The binder covers a face of the ribosome assembly RNA-binding protein YhbY from Myxococcota that is made up of a short strand, the loops at either end of it, an adjoining helix and a nearby pair of lysines. No experimental measurements were used, so every structure and outcome described here is a computational prediction.

The target sequence is: MELKGKQRRHLRALGHHLEPVVYVGRNGLGEPQYEAIRQALYDHELIKIKLGKGAEIDLKEMVESIVANTRAACVQTLGKTALFYAPNPDHQRIKLPDPEKDGEDEGEEKP

The starting binder, an 89-residue miniprotein, is: GIYRFRLEDYTILVYYERDRGETTLYFQVYDRNGRELYRQDLDVDLDDLYAYAEIFYRNGDTYIKLVARFRDDDGDVYLELTLRIRRRR

Here is the predicted structure of the unmutated complex.
Amino acid sequence: MELKGKQRRHLRALGHHLEPVVYVGRNGLGEPQYEAIRQALYDHELIKIKLGKGAEIDLKEMVESIVANTRAACVQTLGKTALFYAPNPDHQRIKLPDPEKDGEDEGEEKP
Amino acid sequence: GIYRFRLEDYTILVYYERDRGETTLYFQVYDRNGRELYRQDLDVDLDDLYAYAEIFYRNGDTYIKLVARFRDDDGDVYLELTLRIRRRR
């Protein structure tokens, strides 16, 4: 899934206060973990996932594996966390801004 | 401490073990036959673990929601897992 710049900024703002709801630890990522992530995305559409201490993969590997094994897009990474978005196919709750190009008109933005 | 929930046919365990200054937090979900439906082991700095679990139904599927709250070096942490269990029909 590909997100435009304004859409990414919107999702990042929505996710700013989210706590991680999924952790990746020593068991890494396998089908049970991907299924739990798919359910979290189905329930929330926008989730943070944290790479725990002791994990055998790094954050880049975690993000790549989740994107490859789920329908999620990675919106942001920060420290040991990554923010993922996938619209709920049955009931989309997060409304994304209409498609706009990255680098919207430089003239005007609010906080 | 250990949190053990029996919700219908499912067993949910949230507990930690300390060994030489390291803490491992375990999340485990099993069905009635002992089959592991979910597991993750986390190395965390952990204080004040609290957990609860509930079961609910939506559109003919069973869901197990597990919440864990604890404090680590970065402050309060709130974990949430919702596991969808397909209809058995």

At the outset, the binder's fourth strand runs along target residues Tyr23 to Gly28, while its seventh strand forms a backbone hydrogen bond with target Val21. Binder Leu42, Val77 and Leu79 gather around target Tyr23, and several binder aspartates pair with target Arg26, Lys50 and Lys53. Each trial makes a substitution in the binder and is compared with the template, meaning the best design up to that point.

The Gln40Glu substitution is predicted to hurt binding. In the template, Gln40 lies in the fourth strand against target Val24 and Gly25 and forms hydrogen bonds with the backbone of Gly25, Asn27 and Gly28. Glutamate has nearly the same shape, but it carries a charge and lacks the amide's hydrogen bond donors, which probably makes it a poor partner for this stretch of backbone. The variant cannot be placed reliably on the target.

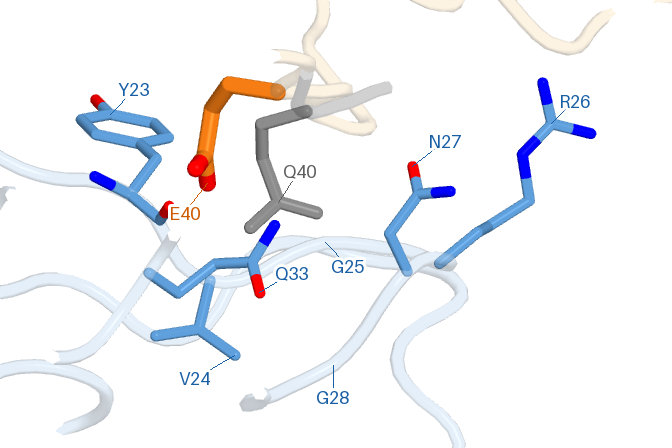
Gln40Glu is laid onto the template's pose near target Tyr23 to Gly28 and Gln33, with the old side chain in gray, the new one in orange and target residues in blue. The close-ups each come from a single predicted structure, whose polar contacts are dashed; some don't hold up in repeat predictions, and the text doesn't count them.

Set against the template, the Leu37His variant is predicted to bind better. Both side chains at this fourth-strand position only graze target Pro32, so the contacts do not explain the gain. A polar residue may simply suit the rim of the interface. His37 is carried into the template.

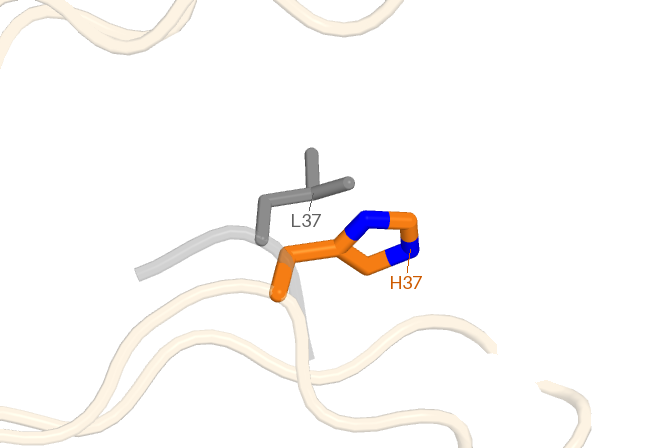
Leu37His is shown in close-up, with no target residue near enough to be drawn.

In the presence of Tyr38Phe, modelled binding appears diminished. Tyr38, also in the fourth strand, rests against Pro32 and Gln33 of the target helix, whereas the variant yields no dependable binding geometry. Only the hydroxyl has been removed, which suggests that the polar tip of the ring matters, although no hydrogen bond to the target is identified for it.

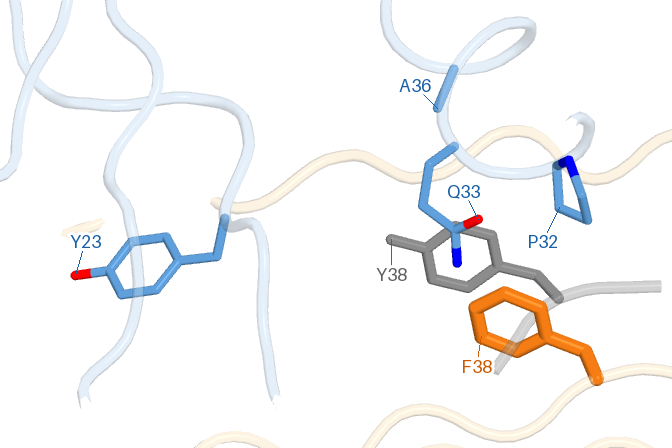
Tyr38Phe is shown with target Tyr23, Pro32, Gln33 and Ala36.

Asp43Lys leaves the design a much weaker binder in prediction. Binder Asp43, in the fourth strand, forms a salt bridge with target Arg26 and lies against Lys53. Lysine cannot make that bridge and would bring a positive charge up to two positive neighbours. Such repulsion plausibly explains why no convincing complex emerges.

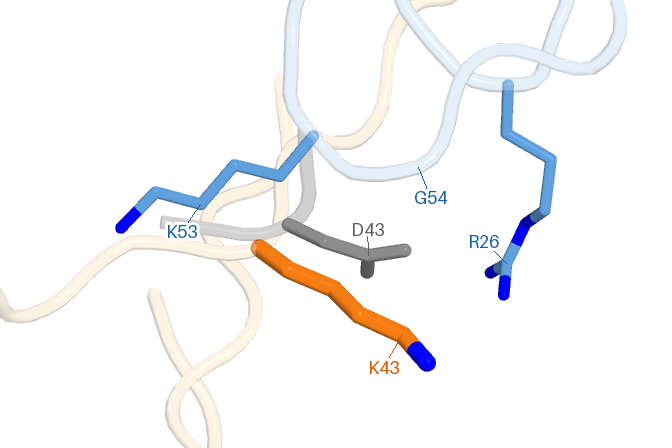
Binder Asp43Lys is shown with target Arg26, Lys53 and Gly54.

Glu80Phe weakens the computed binding. Glu80 sits in the seventh strand, where it touches target Val21, pairs with it backbone to backbone, and forms a hydrogen bond with target His44. A phenyl ring offers the histidine no comparable polar partner and may be too bulky for the site, though the variant's placement is too uncertain to reveal its contacts.

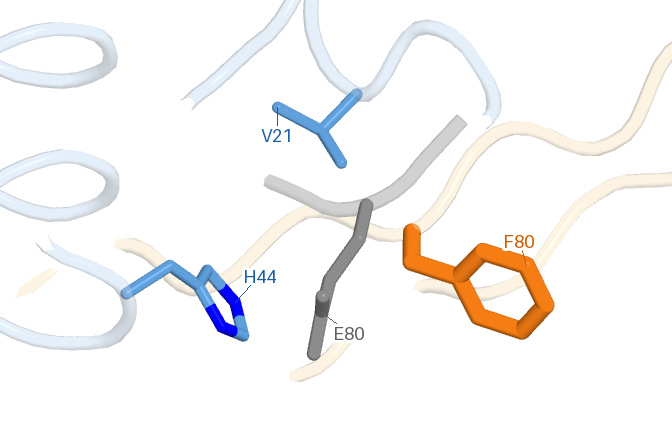
Glu80Phe is shown with target Val21 and His44.

For the Tyr78Val variant, we would expect binding on a par with the template's. Tyr78, in the seventh strand, leans on target Glu19, while the smaller valine only brushes Pro20 and Val21. The ring's contact with this loop therefore seems to contribute little. With no gain to carry forward, the template keeps Tyr78.

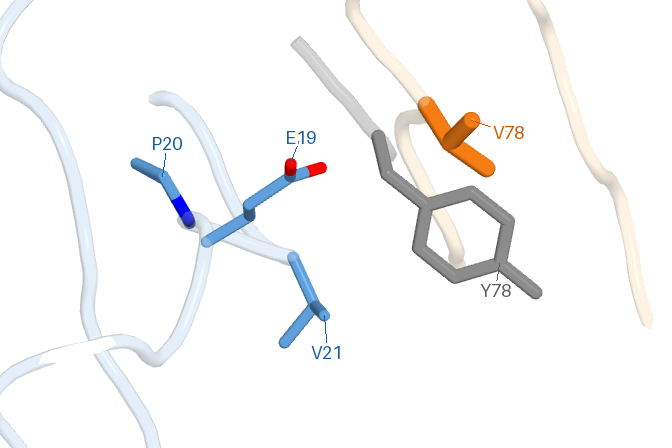
Tyr78Val is shown with target Glu19, Pro20 and Val21.

The Tyr26Phe substitution seems to make no real difference to predicted binding. Neither residue at this position in the binder's third strand holds a lasting contact with the target. Elsewhere, the hydrogen bond from binder Glu80 to target His44 disappears at no evident cost, a caution against giving that bond too much weight. The template is unchanged.

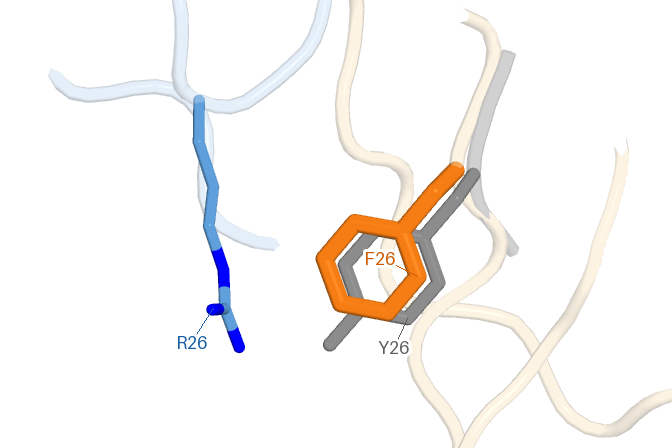
Binder Tyr26Phe is shown with target Arg26.

When the Leu79Val variant is compared with the template, its predicted binding is judged better. Leucine and valine both meet target Tyr23 from the seventh strand. Valine preserves this nonpolar contact with a shorter, β-branched side chain of the kind that strands favor, and so may fit more comfortably against the ring. The gain comes despite the loss of the hydrogen bond between binder Gln40 and the backbone of target Asn27. Val79 joins His37 in the template.

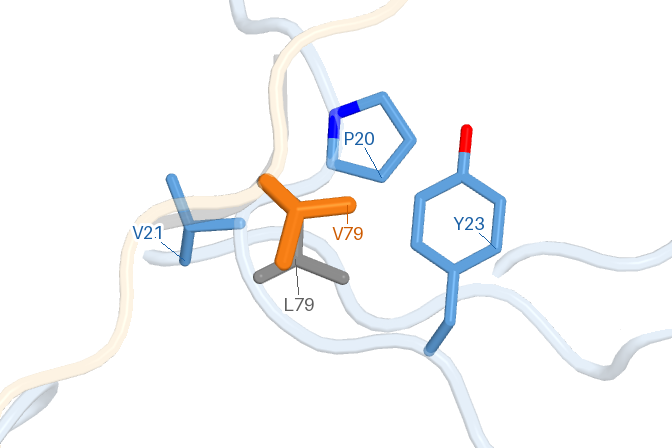
Leu79Val is shown with target Pro20, Val21 and Tyr23.

With Val77Asp in place, binding appears reduced in the model. Val77, in the seventh strand, lies against target Tyr23. Aspartate gives up that contact for a salt bridge with target Lys50, and binder Gln40 recovers its bond to the Asn27 backbone. These additions evidently do not suffice, perhaps because a carboxylate beside the aromatic ring must shed water at a cost the salt bridge does not repay.

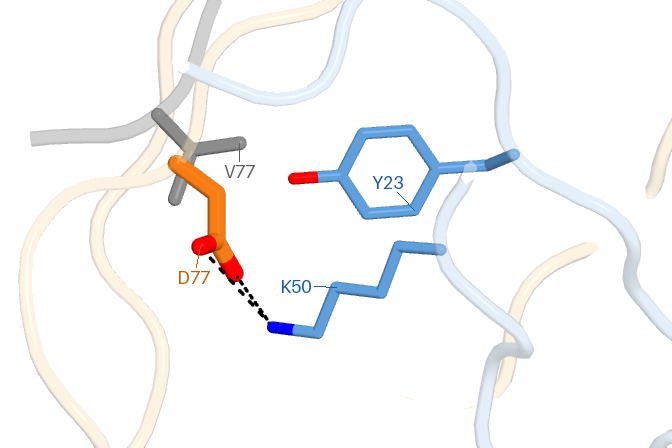
Val77Asp is shown with target Tyr23 and Lys50.

Asp41Gln is expected to make the design a weaker binder. Both residues keep the fourth strand's backbone hydrogen bonds to target Arg26 and Asn27, but glutamine loses the close fit that aspartate has against Arg26. Neighbouring Gln40 also shifts, leaving target Val24 and gaining contacts with Arg26 and Asn27. A short acidic side chain probably suits the arginine better than a longer neutral one, even without a salt bridge.

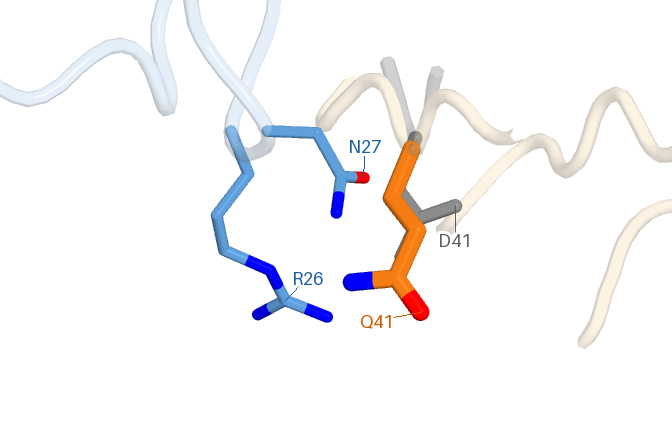
Asp41Gln is shown with target Arg26 and Asn27.

Asp76Phe is predicted to weaken binding. Either side chain at this seventh-strand position makes only glancing contact with target Glu19, and the differences arise elsewhere. Binder Gln40 moves from target Val24 toward Asn27 and binder Val44 gains contact with Tyr23, while binder Arg39 and Leu83 lose their hold on Gln33 and Ala36 of the target helix. The ring finds no nonpolar partner and may unsettle how the binder sits.

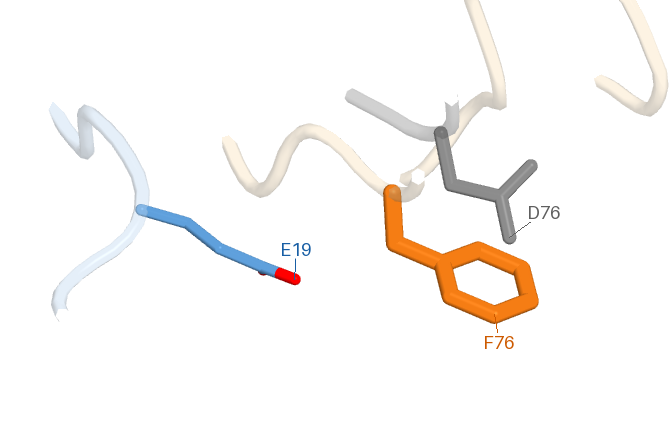
Asp76Phe is shown with target Glu19.

We would expect the Tyr63Glu variant to bind far more weakly than the template. Tyr63, in the sixth strand, has only a marginal contact with target Gln39, too little to explain so large a loss, and the variant has no well-defined bound position. The tyrosine may support the binder's own structure, or the added charge may be unwelcome near the acidic residues of the target helix.

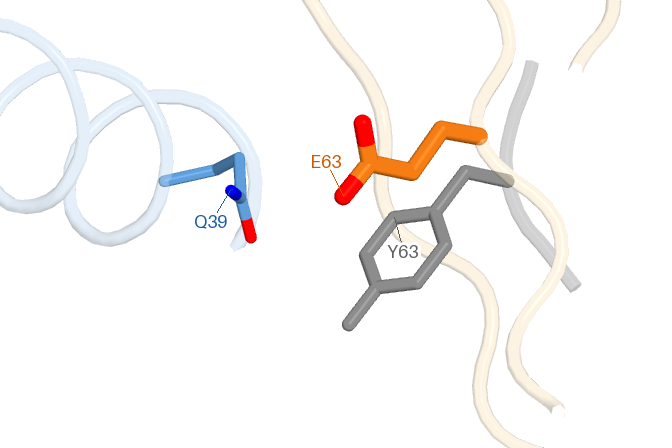
Tyr63Glu is shown with target Gln39.

The Tyr38Ile substitution seems to hurt predicted binding severely. Isoleucine replaces the flat ring that covers target Pro32 and Gln33 with a shorter, branched group, and no trustworthy arrangement of the complex is found. Like phenylalanine, it lacks the hydroxyl, so hydrophobicity alone appears insufficient at this position.

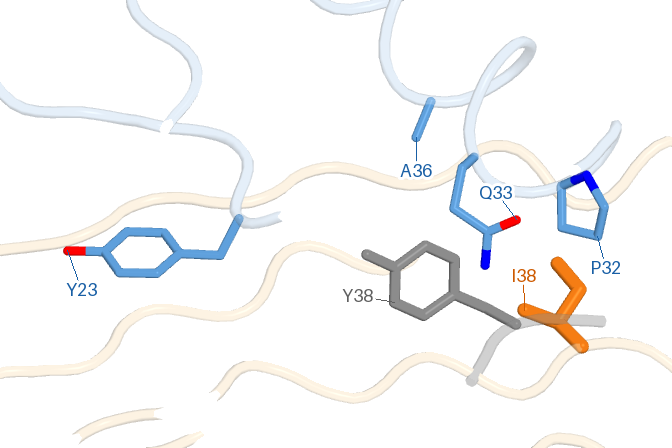
Tyr38Ile is laid onto the template's pose near target Tyr23, Pro32, Gln33 and Ala36.

Measured against the template by computation, the Val79Asp variant is judged to bind far worse. The valine's nonpolar surface faces target Tyr23, and aspartate would press a charge against that ring. The variant's position on the target is left unresolved. Taken with the leucine and valine results, this suggests that the site wants a side chain that is nonpolar as well as compact.

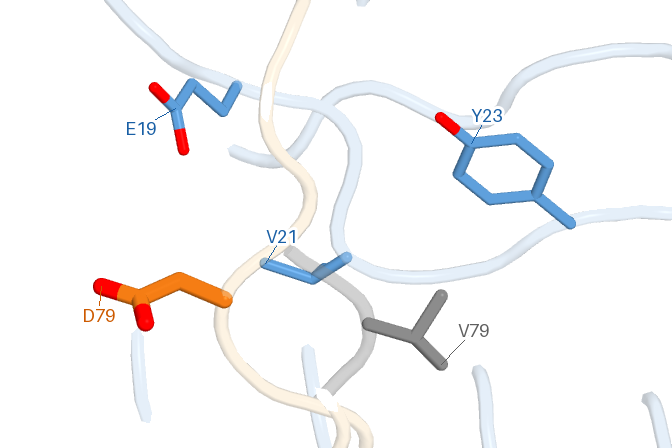
Val79Asp is laid onto the template's pose near target Glu19, Val21 and Tyr23.

In the presence of Tyr38Phe, now on the template containing Val79, predicted binding appears greatly diminished. This time the contacts can be read: phenylalanine still meets target Pro32 but no longer Gln33. Binder Gln40 loses its contacts with Val24 and Gly25, including the hydrogen bond to Gly25, and bonds to the Tyr23 backbone instead. New contacts from binder Asp72 to target Lys50 and from Tyr78 to Val21 do not compensate. Since every replacement of Tyr38 fares worse, the full tyrosine may be needed to reach Gln33 and keep Gln40 seated.

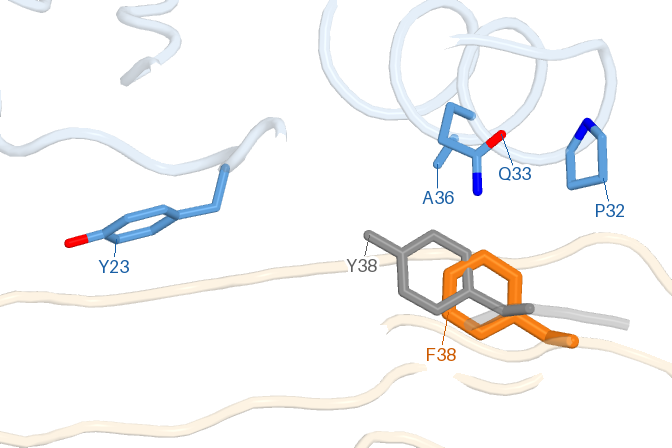
Tyr38Phe is shown in the Val79 background with target Tyr23, Pro32, Gln33 and Ala36.

Val77Gly makes the design a much stronger binder in prediction. Without a side chain, position 77 keeps only a faint contact with target Tyr23, but contacts form elsewhere: binder Gln40 regains its hydrogen bond to the Asn27 backbone, Asp73 forms a salt bridge with target Lys53, and Tyr78 reaches Val21. Removing bulk, or freeing the backbone, may let the seventh strand and the preceding loop settle against the target. Aspartate, which is similar in size to valine, would offer no such relief. Gly77 enters the template.

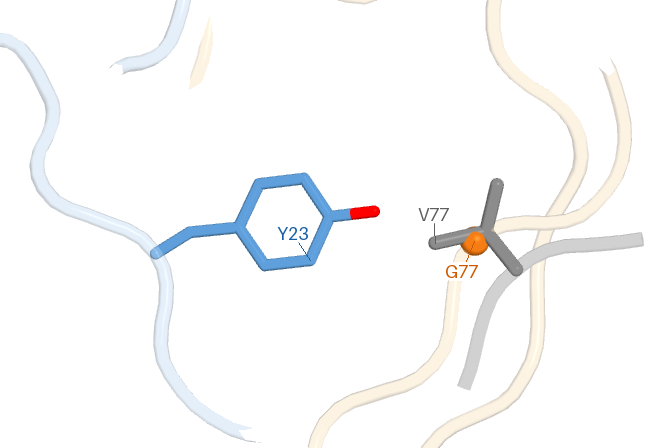
Val77Gly is shown with target Tyr23.

Glu80Leu greatly weakens the modelled binding. Leucine retains the backbone hydrogen bond and the contact with target Val21, but loses the hydrogen bond to His44. Binder Arg69 also loses its salt bridge with target Glu19 and Tyr78 leaves Val21, although Asp45 gains a salt bridge with Lys53. Both nonpolar replacements of Glu80 are thus unfavorable. Because the His44 bond lapsed harmlessly with Tyr26Phe, the cost may come from a wider disturbance of this edge, or from placing a nonpolar group in polar surroundings.

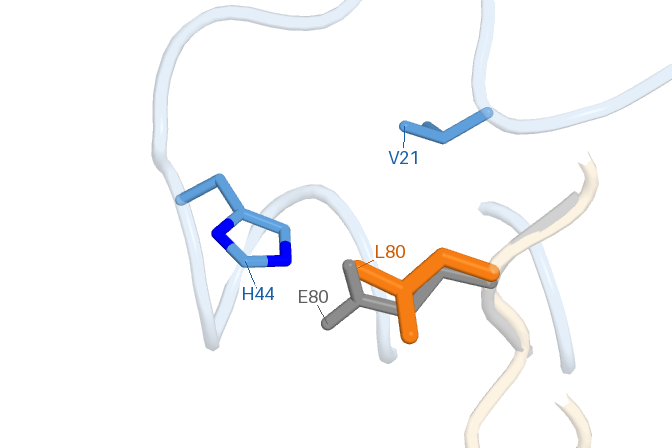
Glu80Leu is shown with target Val21 and His44.

The best design overall is Leu37His/Val77Gly/Leu79Val, which is predicted to bind far better than the starting binder and has a confidently modelled interface.

Its sequence is: GIYRFRLEDYTILVYYERDRGETTLYFQVYDRNGREHYRQDLDVDLDDLYAYAEIFYRNGDTYIKLVARFRDDDGDGYVELTLRIRRRR

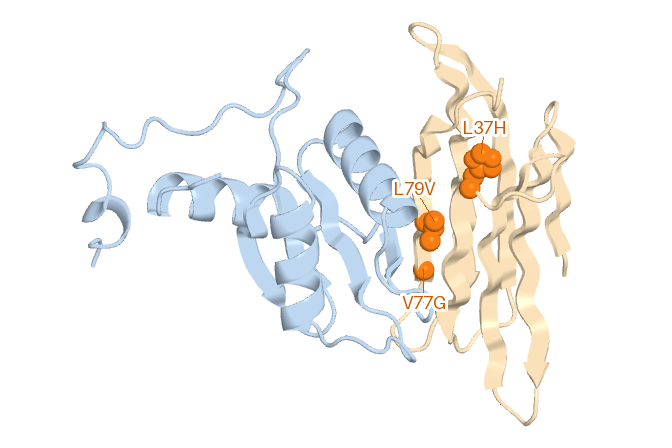
The final complex is shown with the target in pale blue, the binder in pale orange and the substituted side chains as orange spheres.

Taken together, the predictions favor a binder whose fourth and seventh strands form backbone hydrogen bonds with target Arg26 and Val21. Along the fourth strand, they favor tyrosine at position 38 against target Pro32 and Gln33, a neutral glutamine at 40 to bond with the Gly25 to Gly28 loop, and aspartates at 41 and 43 beside Arg26. Around target Tyr23, where binder Leu42 and Phe70 also lie, they favor a compact nonpolar residue at 79 and glycine at 77. Glutamate is preferred at 80, facing target His44, and acidic loop residues at 72 to 74 complement target Lys50 and Lys53. Away from the main contacts, histidine is preferred to leucine at 37 and Tyr63 and Asp76 are best kept, while positions 26 and 78 tolerate the substitutions tried. The predictions argue against a positive charge beside target Arg26, a carboxylate at binder position 40 or next to target Tyr23, nonpolar side chains at 76 or 80, and the loss of the hydroxyl at 38.